# Reading an antibody interface with a Paraclostridium FMN-binding protein

The target is an FMN-binding protein from Paraclostridium, or possibly one domain of it. The site combines an acidic loop, the strand that follows it, and the end of the C-terminal helix. The binder is an antibody Fv.

Target sequence: MKNLVGKAKELKIKKIDTSYFSHLDDGIYEGEYTINPVSVKVSLEIKESKIRNIKIISHDKGLGGKAEKITADVIDAQSLDVDVVSGATVSSKCILKSIENALIK

Starting heavy and light chains: VH: QVQLQQSGAEVKKPGESLKISCEASGYSFTDDWIGWVRQMPGKGLEWMGIIYPKNSETRYSPPFQGQVTITADRSITTAYLEWSSLKASDTAMYYCARVTGSPDYYSFDPWGQGTLVTVSS VL: DIQMTQSPDSLAVSLGERATINCESSQTLQRYPNRLPAVAWYQQKPGQPPKLLISWVKIRASGVPDRFSGSGSGTSFTLTISSLQAEDVAVYYCQQSFDGIATFGQGTRLEIK

In silico complex, binder last:
Amino acid sequence: MKNLVGKAKELKIKKIDTSYFSHLDDGIYEGEYTINPVSVKVSLEIKESKIRNIKIISHDKGLGGKAEKITADVIDAQSLDVDVVSGATVSSKCILKSIENALIK
Amino acid sequence: QVQLQQSGAEVKKPGESLKISCEASGYSFTDDWIGWVRQMPGKGLEWMGIIYPKNSETRYSPPFQGQVTITADRSITTAYLEWSSLKASDTAMYYCARVTGSPDYYSFDPWGQGTLVTVSS
Amino acid sequence: DIQMTQSPDSLAVSLGERATINCESSQTLQRYPNRLPAVAWYQQKPGQPPKLLISWVKIRASGVPDRFSGSGSGTSFTLTISSLQAEDVAVYYCQQSFDGIATFGQGTRLEIK
């Protein structure tokens, strides 16, 4: 994995939280991101200015069960400012960036 | 279990008034909008309007604005569709349905069983 | 006022084969690039009220078999039944609710060939 982890560490995730969510209409939002060969697509439910649900619609093989931790942490914090999963920096960043892209584009 | 129970079938003459009901149960009545949908015999579905029972805010489809009145009674968790003067062209099946999503972006689930209104001389 | 036009008006499909129903809106239903359009599909069997199948273009309602799927964006939306069953004989309606004004397609009658 030449520089893949390095590319992921350099990827910046905006610190989006409830102050931003309050400006979003209710609905189902989709976002995706690729740090080749890792690719993630997510679906988010926004209701009453909160992220109610996050589903990983598609991803490269290799995300495993770690994806549930990142999506749960985002929901618990109502913020994208969460820690990456230990040992899964690339996947964590790709998921977080997919969520950011669903909310900002 | 969310249920919408509509009043029974009606046989009326032109010029008569009518108020049909939709009683909601299994959820907080003031939390969701309720809509009315017309289906004329052998025809498709036509959205008539929606009401927010909490404050009685309504929205009507343009063809039905001024033709019917949609109301709600929070004390008995019931929505109503009312005509002051029925026409033969009002003969149809009328459904109530719960609005899901937001009032700007929604679908209908569940639906009531329907109320058949027949208007004939 | 946004029109929803379905095609075909009717179709006959053999058991176990794919059925495809299209719905076209008179204007884009995509208000935000990354939010799904509020497009729903309903099934109405004879003598019954409509039943929600799909919301938000492609999200199946609870209890709806996975042979039903939805797709589309912009102005063009599709309901697909991947393997037609006898109980799928019905009229199908698409529906949009842009800005709180809902309209339905005219309906598509699906029959067994």

Numbering runs sequentially along each chain rather than following an antibody scheme. All structures and outcomes here are model predictions, and none has been tested in the laboratory.

Each round is compared with the baseline, the best design so far, beginning with the starting Fv.

## Round 1: Light-chain Y32D/L36R

In CDR-L1, Tyr32 hydrogen-bonds to and rests against target Asp25. Leu36 shares a backbone hydrogen bond with target Ile28 and contacts both it and Glu30. Would I regret ordering Y32D/L36R?

Probably: predicted binding is far worse, and the baseline stays. The variant has no reliable binding pose. Aspartate may be repelled by the acidic loop, and arginine may suit Ile28 less well than leucine does, but the two effects cannot be separated.

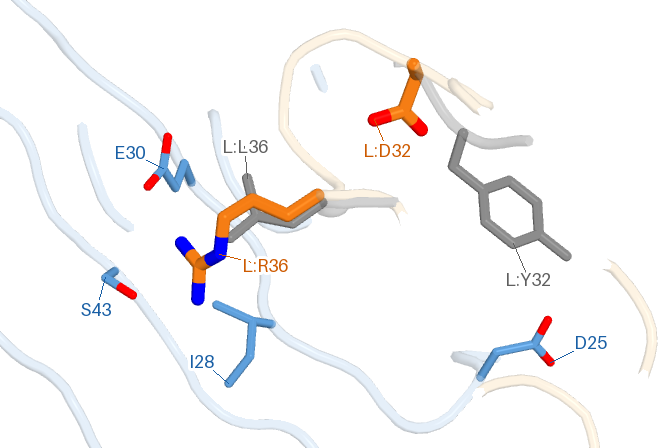
Light-chain Y32D/L36R is overlaid on the earlier pose near Asp25, Ile28 and Glu30, with old side chains gray, new ones orange and target residues blue. Only one of the repeated predictions is pictured each time, with dashes for its possible hydrogen bonds; only those that persist from model to model count as bonds in the text.

## Round 2: Light-chain N34L

Asn34, also in CDR-L1, pairs its backbone with target Glu30, hydrogen-bonds to the backbone of target Asn101, and touches Ala102 and Lys105. Is a colleague correct that N34L should bind more poorly?

Yes, predicted binding is far weaker, so the baseline holds. No dependable pose emerges. Leucine is similar in shape but lacks the amide, which suggests that polar bonding to the end of the helix helps seat this loop.

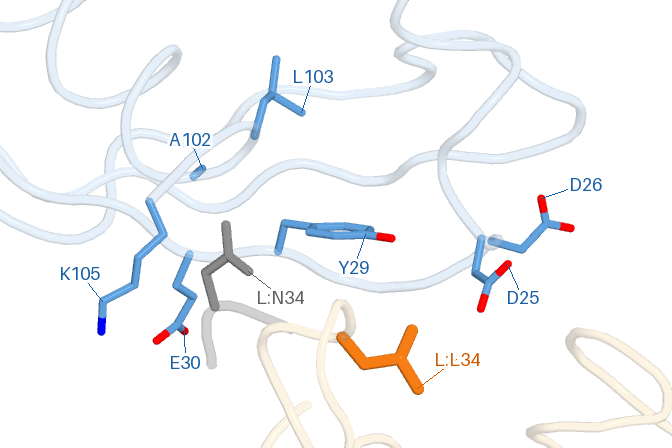
Light-chain N34L is overlaid on the earlier pose near target Glu30, Ala102 and Lys105.

## Round 3: Heavy-chain P103K

Pro103 lies in CDR-H3 and has no lasting contact with the target. Is P103K worth pursuing?

Yes, it is predicted to bind better and becomes the baseline. Lys103 makes no lasting contact either, and light-chain Asn34 stops touching target Lys105, so contacts do not explain the gain. Added positive charge may favor the acidic site from a distance, or removing proline may let the loop relax.

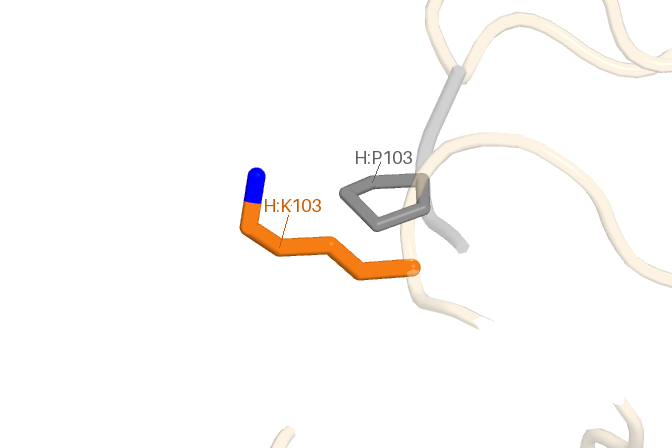
Heavy-chain P103K is shown with no target residue close enough to draw.

## Round 4: Heavy-chain S102R with light-chain W56N

Ser102 in CDR-H3 rests on target Asp26, while Trp56 in CDR-L2 covers target Gly27 and Ile28. Should S102R/W56N be considered a downgrade?

Yes, a predicted downgrade, and it is dropped. Arg102 gains salt bridges to target Asp26 and Glu48, but Asn56 only grazes Ile28. Heavy-chain Tyr105 shifts from target Asp25 to Gly27, which light-chain Arg35 stops touching. Losing the broad nonpolar ring may outweigh the new salt bridges, although neither substitution is tried alone.

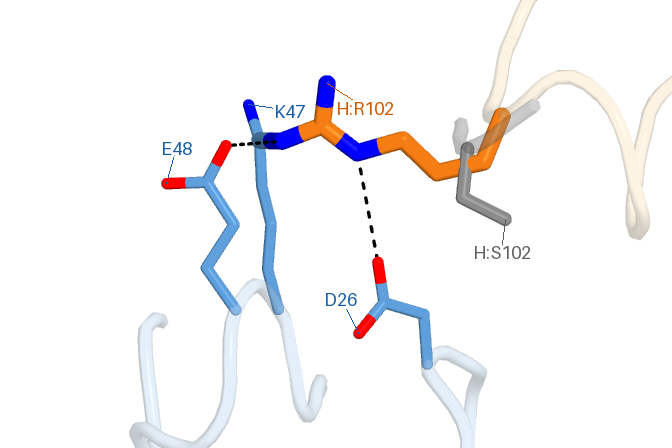
Heavy-chain S102R is shown with target Asp26, Lys47 and Glu48.

## Round 5: Light-chain P33G/N34Y

Pro33 in CDR-L1 just brushes target Lys105. In this baseline, Asn34 pairs its backbone with target Glu30 and contacts Ala102. What is the expected outcome of P33G/N34Y?

A large reduction in predicted binding leaves the baseline in place. The pose becomes uncertain. A tyrosine ring may be too bulky for the space between the target's strand and helix, though the glycine could also contribute.

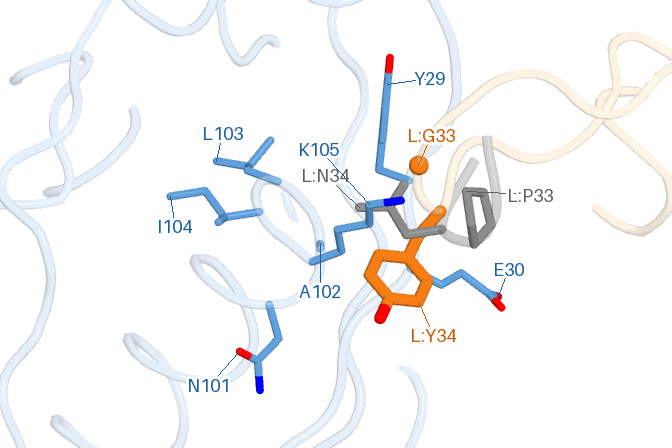
Light-chain P33G/N34Y is shown with target Tyr29, Glu30 and residues Asn101 to Lys105.

## Round 6: Heavy-chain Y105F with light-chain N34I

Tyr105 in CDR-H3 lies against target Asp25 and hydrogen-bonds to it. Asn34 again contacts target Glu30 and Ala102. Does Y105F/N34I show enhanced predicted affinity?

No, it is diminished, and the baseline is kept. Phe105 still touches Asp25 but has no hydroxyl to bond with it. Ile34 retains the backbone bond to Glu30 and nestles against target Tyr29, Ala102, Leu103 and Ile104. The extra nonpolar contact apparently fails to repay the loss of polar groups, but either substitution could be responsible.

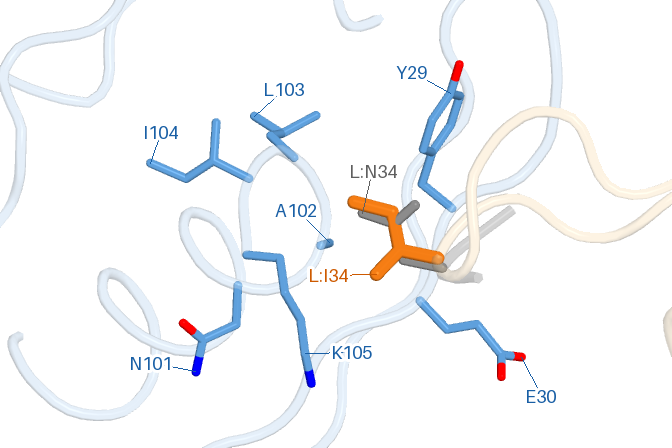
Light-chain N34I is shown with target Tyr29, Glu30, Ala102, Leu103 and Ile104.

## Round 7: Light-chain P33G

Here Pro33, with its faint contact to target Lys105, is replaced on its own. Would I regret ordering P33G?

Not really: predicted binding is about the same, and the baseline keeps proline. Gly33 has no persistent target contact, and light-chain Arg35 loses its contact with target Gly27. Since this baseline tolerates glycine, N34Y is the likelier cause of the loss in round 5.

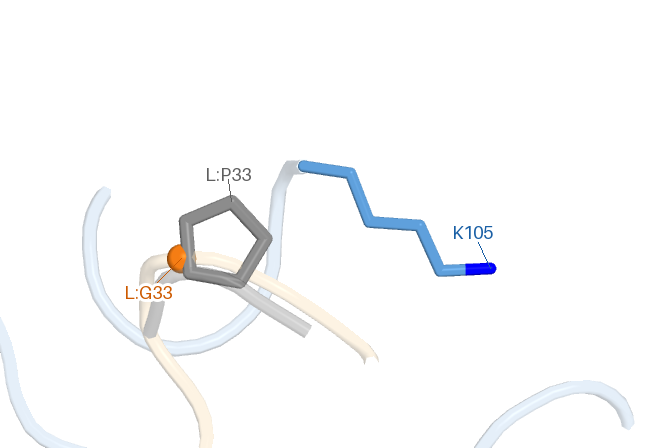
Light-chain P33G is shown with target Lys105.

## Round 8: Heavy-chain G101R with light-chain Y32N

Gly101 in CDR-H3 lightly touches target Lys47, and Tyr32 hydrogen-bonds to and leans on target Asp25. A colleague expects G101R/Y32N to bind more poorly. Is that so?

No, it is predicted to bind more strongly, and both substitutions join the baseline. Arg101 sits near the like charge of Lys47, and Asn32 only skims target Tyr29. On the heavy chain, Lys103 now contacts target Asp26 and Asp104 approaches target Asp25, while Ser102 and Tyr105 let go of those acids.

These contacts offer no clear explanation. A rearranged, more positive CDR-H3 may suit the acidic loop, but neither substitution can take the credit alone.

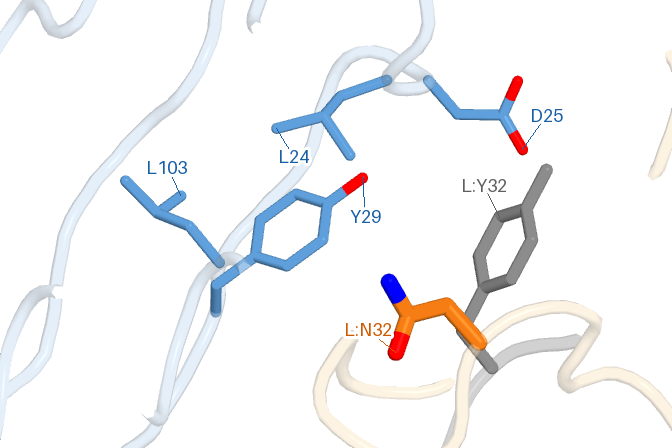
Light-chain Y32N is shown with target Leu24, Asp25, Tyr29 and Leu103.

## Round 9: Light-chain N34R/R35A

Asn34 now hydrogen-bonds to the backbones of target Glu30, Asn101 and Ala102. Its neighbor Arg35 lies against target Asp25 and Tyr29 and bonds to the backbone of Asp26. Is N34R/R35A worth pursuing?

No, it is predicted to bind far worse and is discarded. The model settles on no convincing pose. Arginine may be too long to replace the compact amide at position 34, and alanine cannot reproduce Arg35's reach or charge. Either loss could unseat the loop.

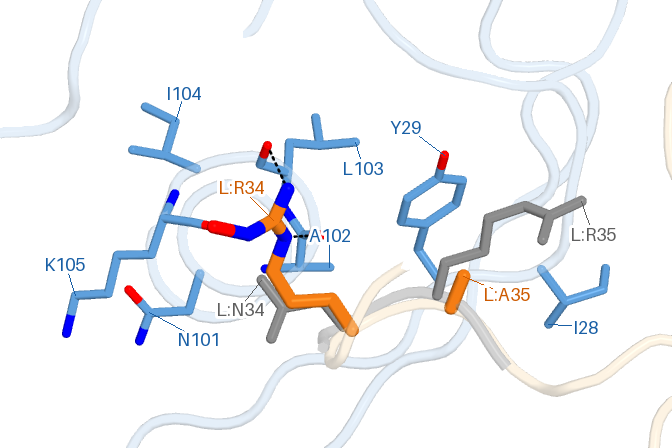
Light-chain N34R/R35A is shown with target Ile28, Tyr29, Asn101 and Ala102.

## Round 10: Heavy-chain D104K with light-chain W56M

Asp104 in CDR-H3 touches target Asp25 and Asp26 despite their shared charge, and hydrogen-bonds to the Asp26 backbone. Trp56 covers target Gly27 and Ile28. Should D104K/W56M be considered a downgrade?

No, the prediction is essentially a lateral move, and the baseline stands. Lys104 touches Asp26 without a salt bridge, and Met56 keeps only Ile28. Heavy-chain Tyr105 picks up target Asp26 and Gly27 and a hydrogen bond to Glu45, while heavy-chain Lys103 leaves Asp26. Relief of repulsion may offset the smaller nonpolar surface, or both substitutions may matter little.

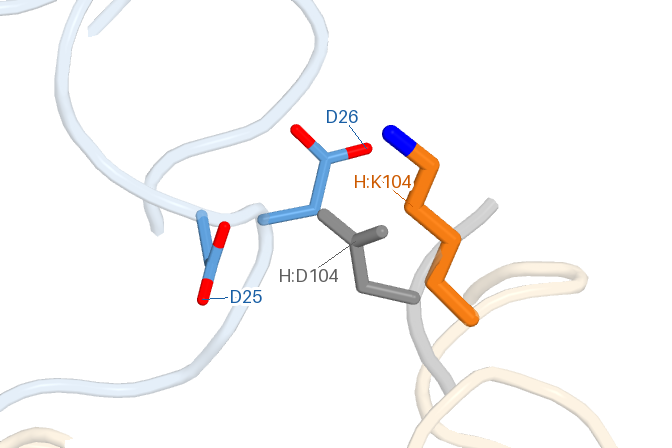
Heavy-chain D104K is shown with target Asp25 and Asp26.

## Round 11: Light-chain P33G

In the baseline from round 8, Pro33 has no sustained target contact. What is the expected outcome of P33G in this setting?

Predicted binding falls, so proline stays. Gly33 brushes target Lys105, and light-chain Arg35 no longer lies against target Asp25. Proline may brace CDR-L1, a role that could matter more now that neighboring Tyr32 is gone. That would fit the neutral result in round 7.

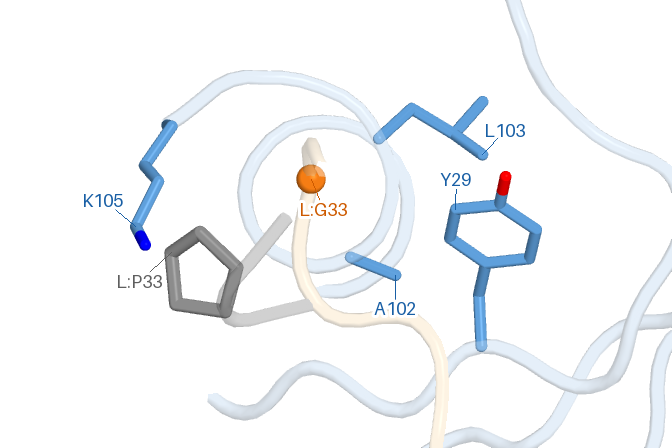
Light-chain P33G is shown near target Tyr29, Ala102, Leu103 and Lys105, with the old binder overlaid on the new pose.

## Round 12: Heavy-chain W33D/D104G

Trp33 in CDR-H1 has no regular contact with the target. Asp104 touches target Asp25 and Asp26 and bonds to the latter's backbone. Does W33D/D104G show enhanced predicted affinity?

No, it is comparable, and neither substitution is adopted here. Neither new residue holds a target contact. Together with round 10, this suggests that Asp104 contributes little overall, perhaps because repulsion cancels the benefit of its contacts.

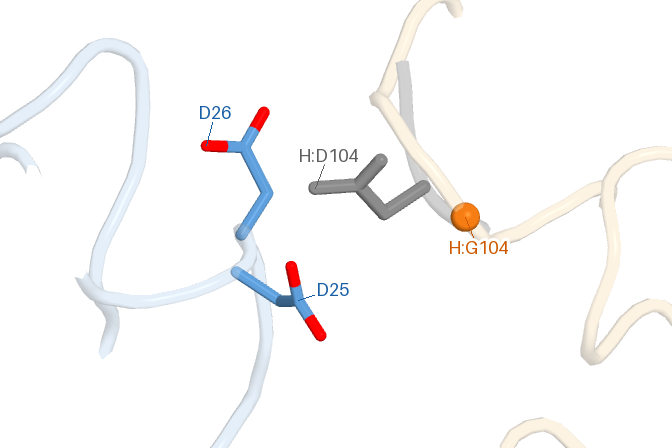
Heavy-chain D104G is shown with target Asp25 and Asp26.

## Round 13: Heavy-chain W33D with light-chain R31K

Trp33 still has no regular target contact, whereas Arg31 in CDR-L1 forms a salt bridge with target Asp25. Would I regret ordering W33D/R31K?

No, it improves predicted binding and becomes the baseline. Neither Asp33 nor Lys31 stays in contact with the target, and heavy-chain Lys103 loses its contact with target Asp26. The contacts leave the improvement unexplained. W33D appears only in pairs, so the credit cannot be divided, but the Arg31 salt bridge seems dispensable.

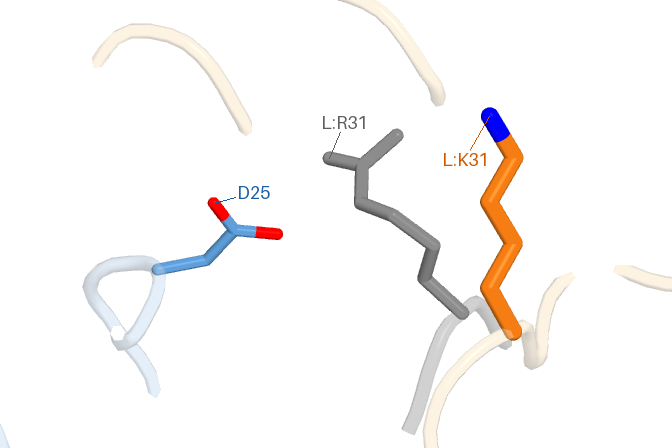
Light-chain R31K is shown with target Asp25.

## Round 14: Light-chain R60L

Arg60 in CDR-L2 makes no persistent target contact. Is a colleague correct to expect weaker binding from R60L?

No, predicted binding is comparable, and the baseline keeps arginine. Leu60 also stays clear of the target, so this position probably lies outside the working interface.

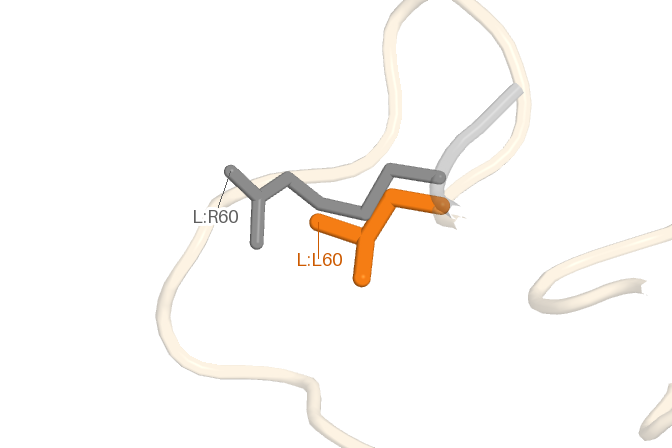
Light-chain R60L is shown with no target residue near enough to draw.

## Round 15: Light-chain P33G

Pro33 has no stable target contact in the baseline from round 13. Is P33G worth pursuing here?

No, it is predicted to bind worse and is left out. Gly33 makes no stable contact either, so direct interactions do not account for the loss. As in round 11, glycine may loosen a loop that has already lost Tyr32.

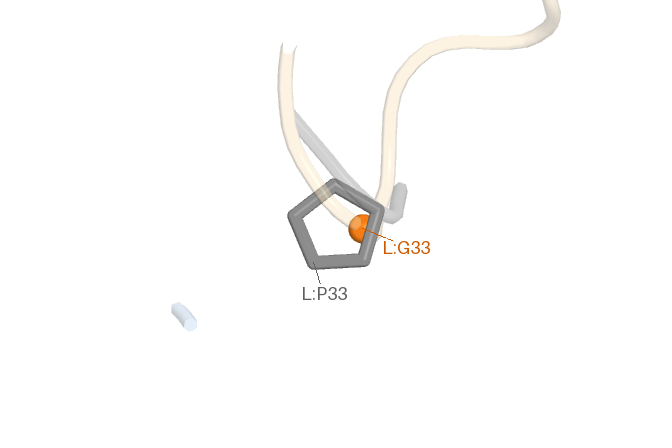
Light-chain P33G is shown with no target residue within drawing distance.

## The resulting design

The best design is the baseline from round 13, carrying heavy-chain W33D/G101R/P103K and light-chain R31K/Y32N. Its predicted binding is far better than that of the starting Fv, and its interface is modelled with confidence. None of the substituted residues keeps a steady target contact, so their benefit is probably indirect.

Final heavy and light chains: VH: QVQLQQSGAEVKKPGESLKISCEASGYSFTDDDIGWVRQMPGKGLEWMGIIYPKNSETRYSPPFQGQVTITADRSITTAYLEWSSLKASDTAMYYCARVTRSKDYYSFDPWGQGTLVTVSS VL: DIQMTQSPDSLAVSLGERATINCESSQTLQKNPNRLPAVAWYQQKPGQPPKLLISWVKIRASGVPDRFSGSGSGTSFTLTISSLQAEDVAVYYCQQSFDGIATFGQGTRLEIK

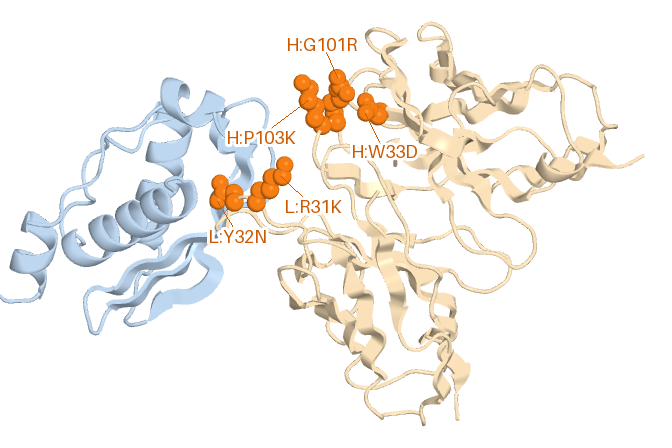
The final complex is shown with the target pale blue, the binder pale orange and side chains that differ from the start as orange spheres.

## What this target wants from a binder

The predictions favor an interface carried by the light chain, with Asn34 and Leu36 pairing their backbones with target Glu30 and Ile28. Light-chain position 34 appears to need a compact amide that can bond to the backbone of target Asn101 and Ala102. Leucine alone is a large predicted setback there, and every combination containing tyrosine, isoleucine or arginine at that position also loses ground.

Light-chain Arg35 supplies a long, basic side chain that lies against target Asp25 and Tyr29 and bonds to the Asp26 backbone. Light-chain Leu36, Trp56 and Ile59 give target Ile28 a nonpolar cover, and light-chain Lys58 forms a salt bridge with target Glu30. These preferences are less certain, because positions 35, 36 and 56 change only in pairs, and 58 and 59 are never varied.

The heavy chain seems more forgiving. The predictions favor lysine at its position 103, while its Asp104, which touches target Asp25, appears replaceable.

On this evidence, avoid replacing light-chain Asn34, putting glycine at light-chain 33 in the later designs, or trading the nonpolar cover over target Ile28 for polar side chains. Salt bridges alone are a poor guide: a variant that adds them is predicted to bind worse, and one that gives one up is predicted to bind better.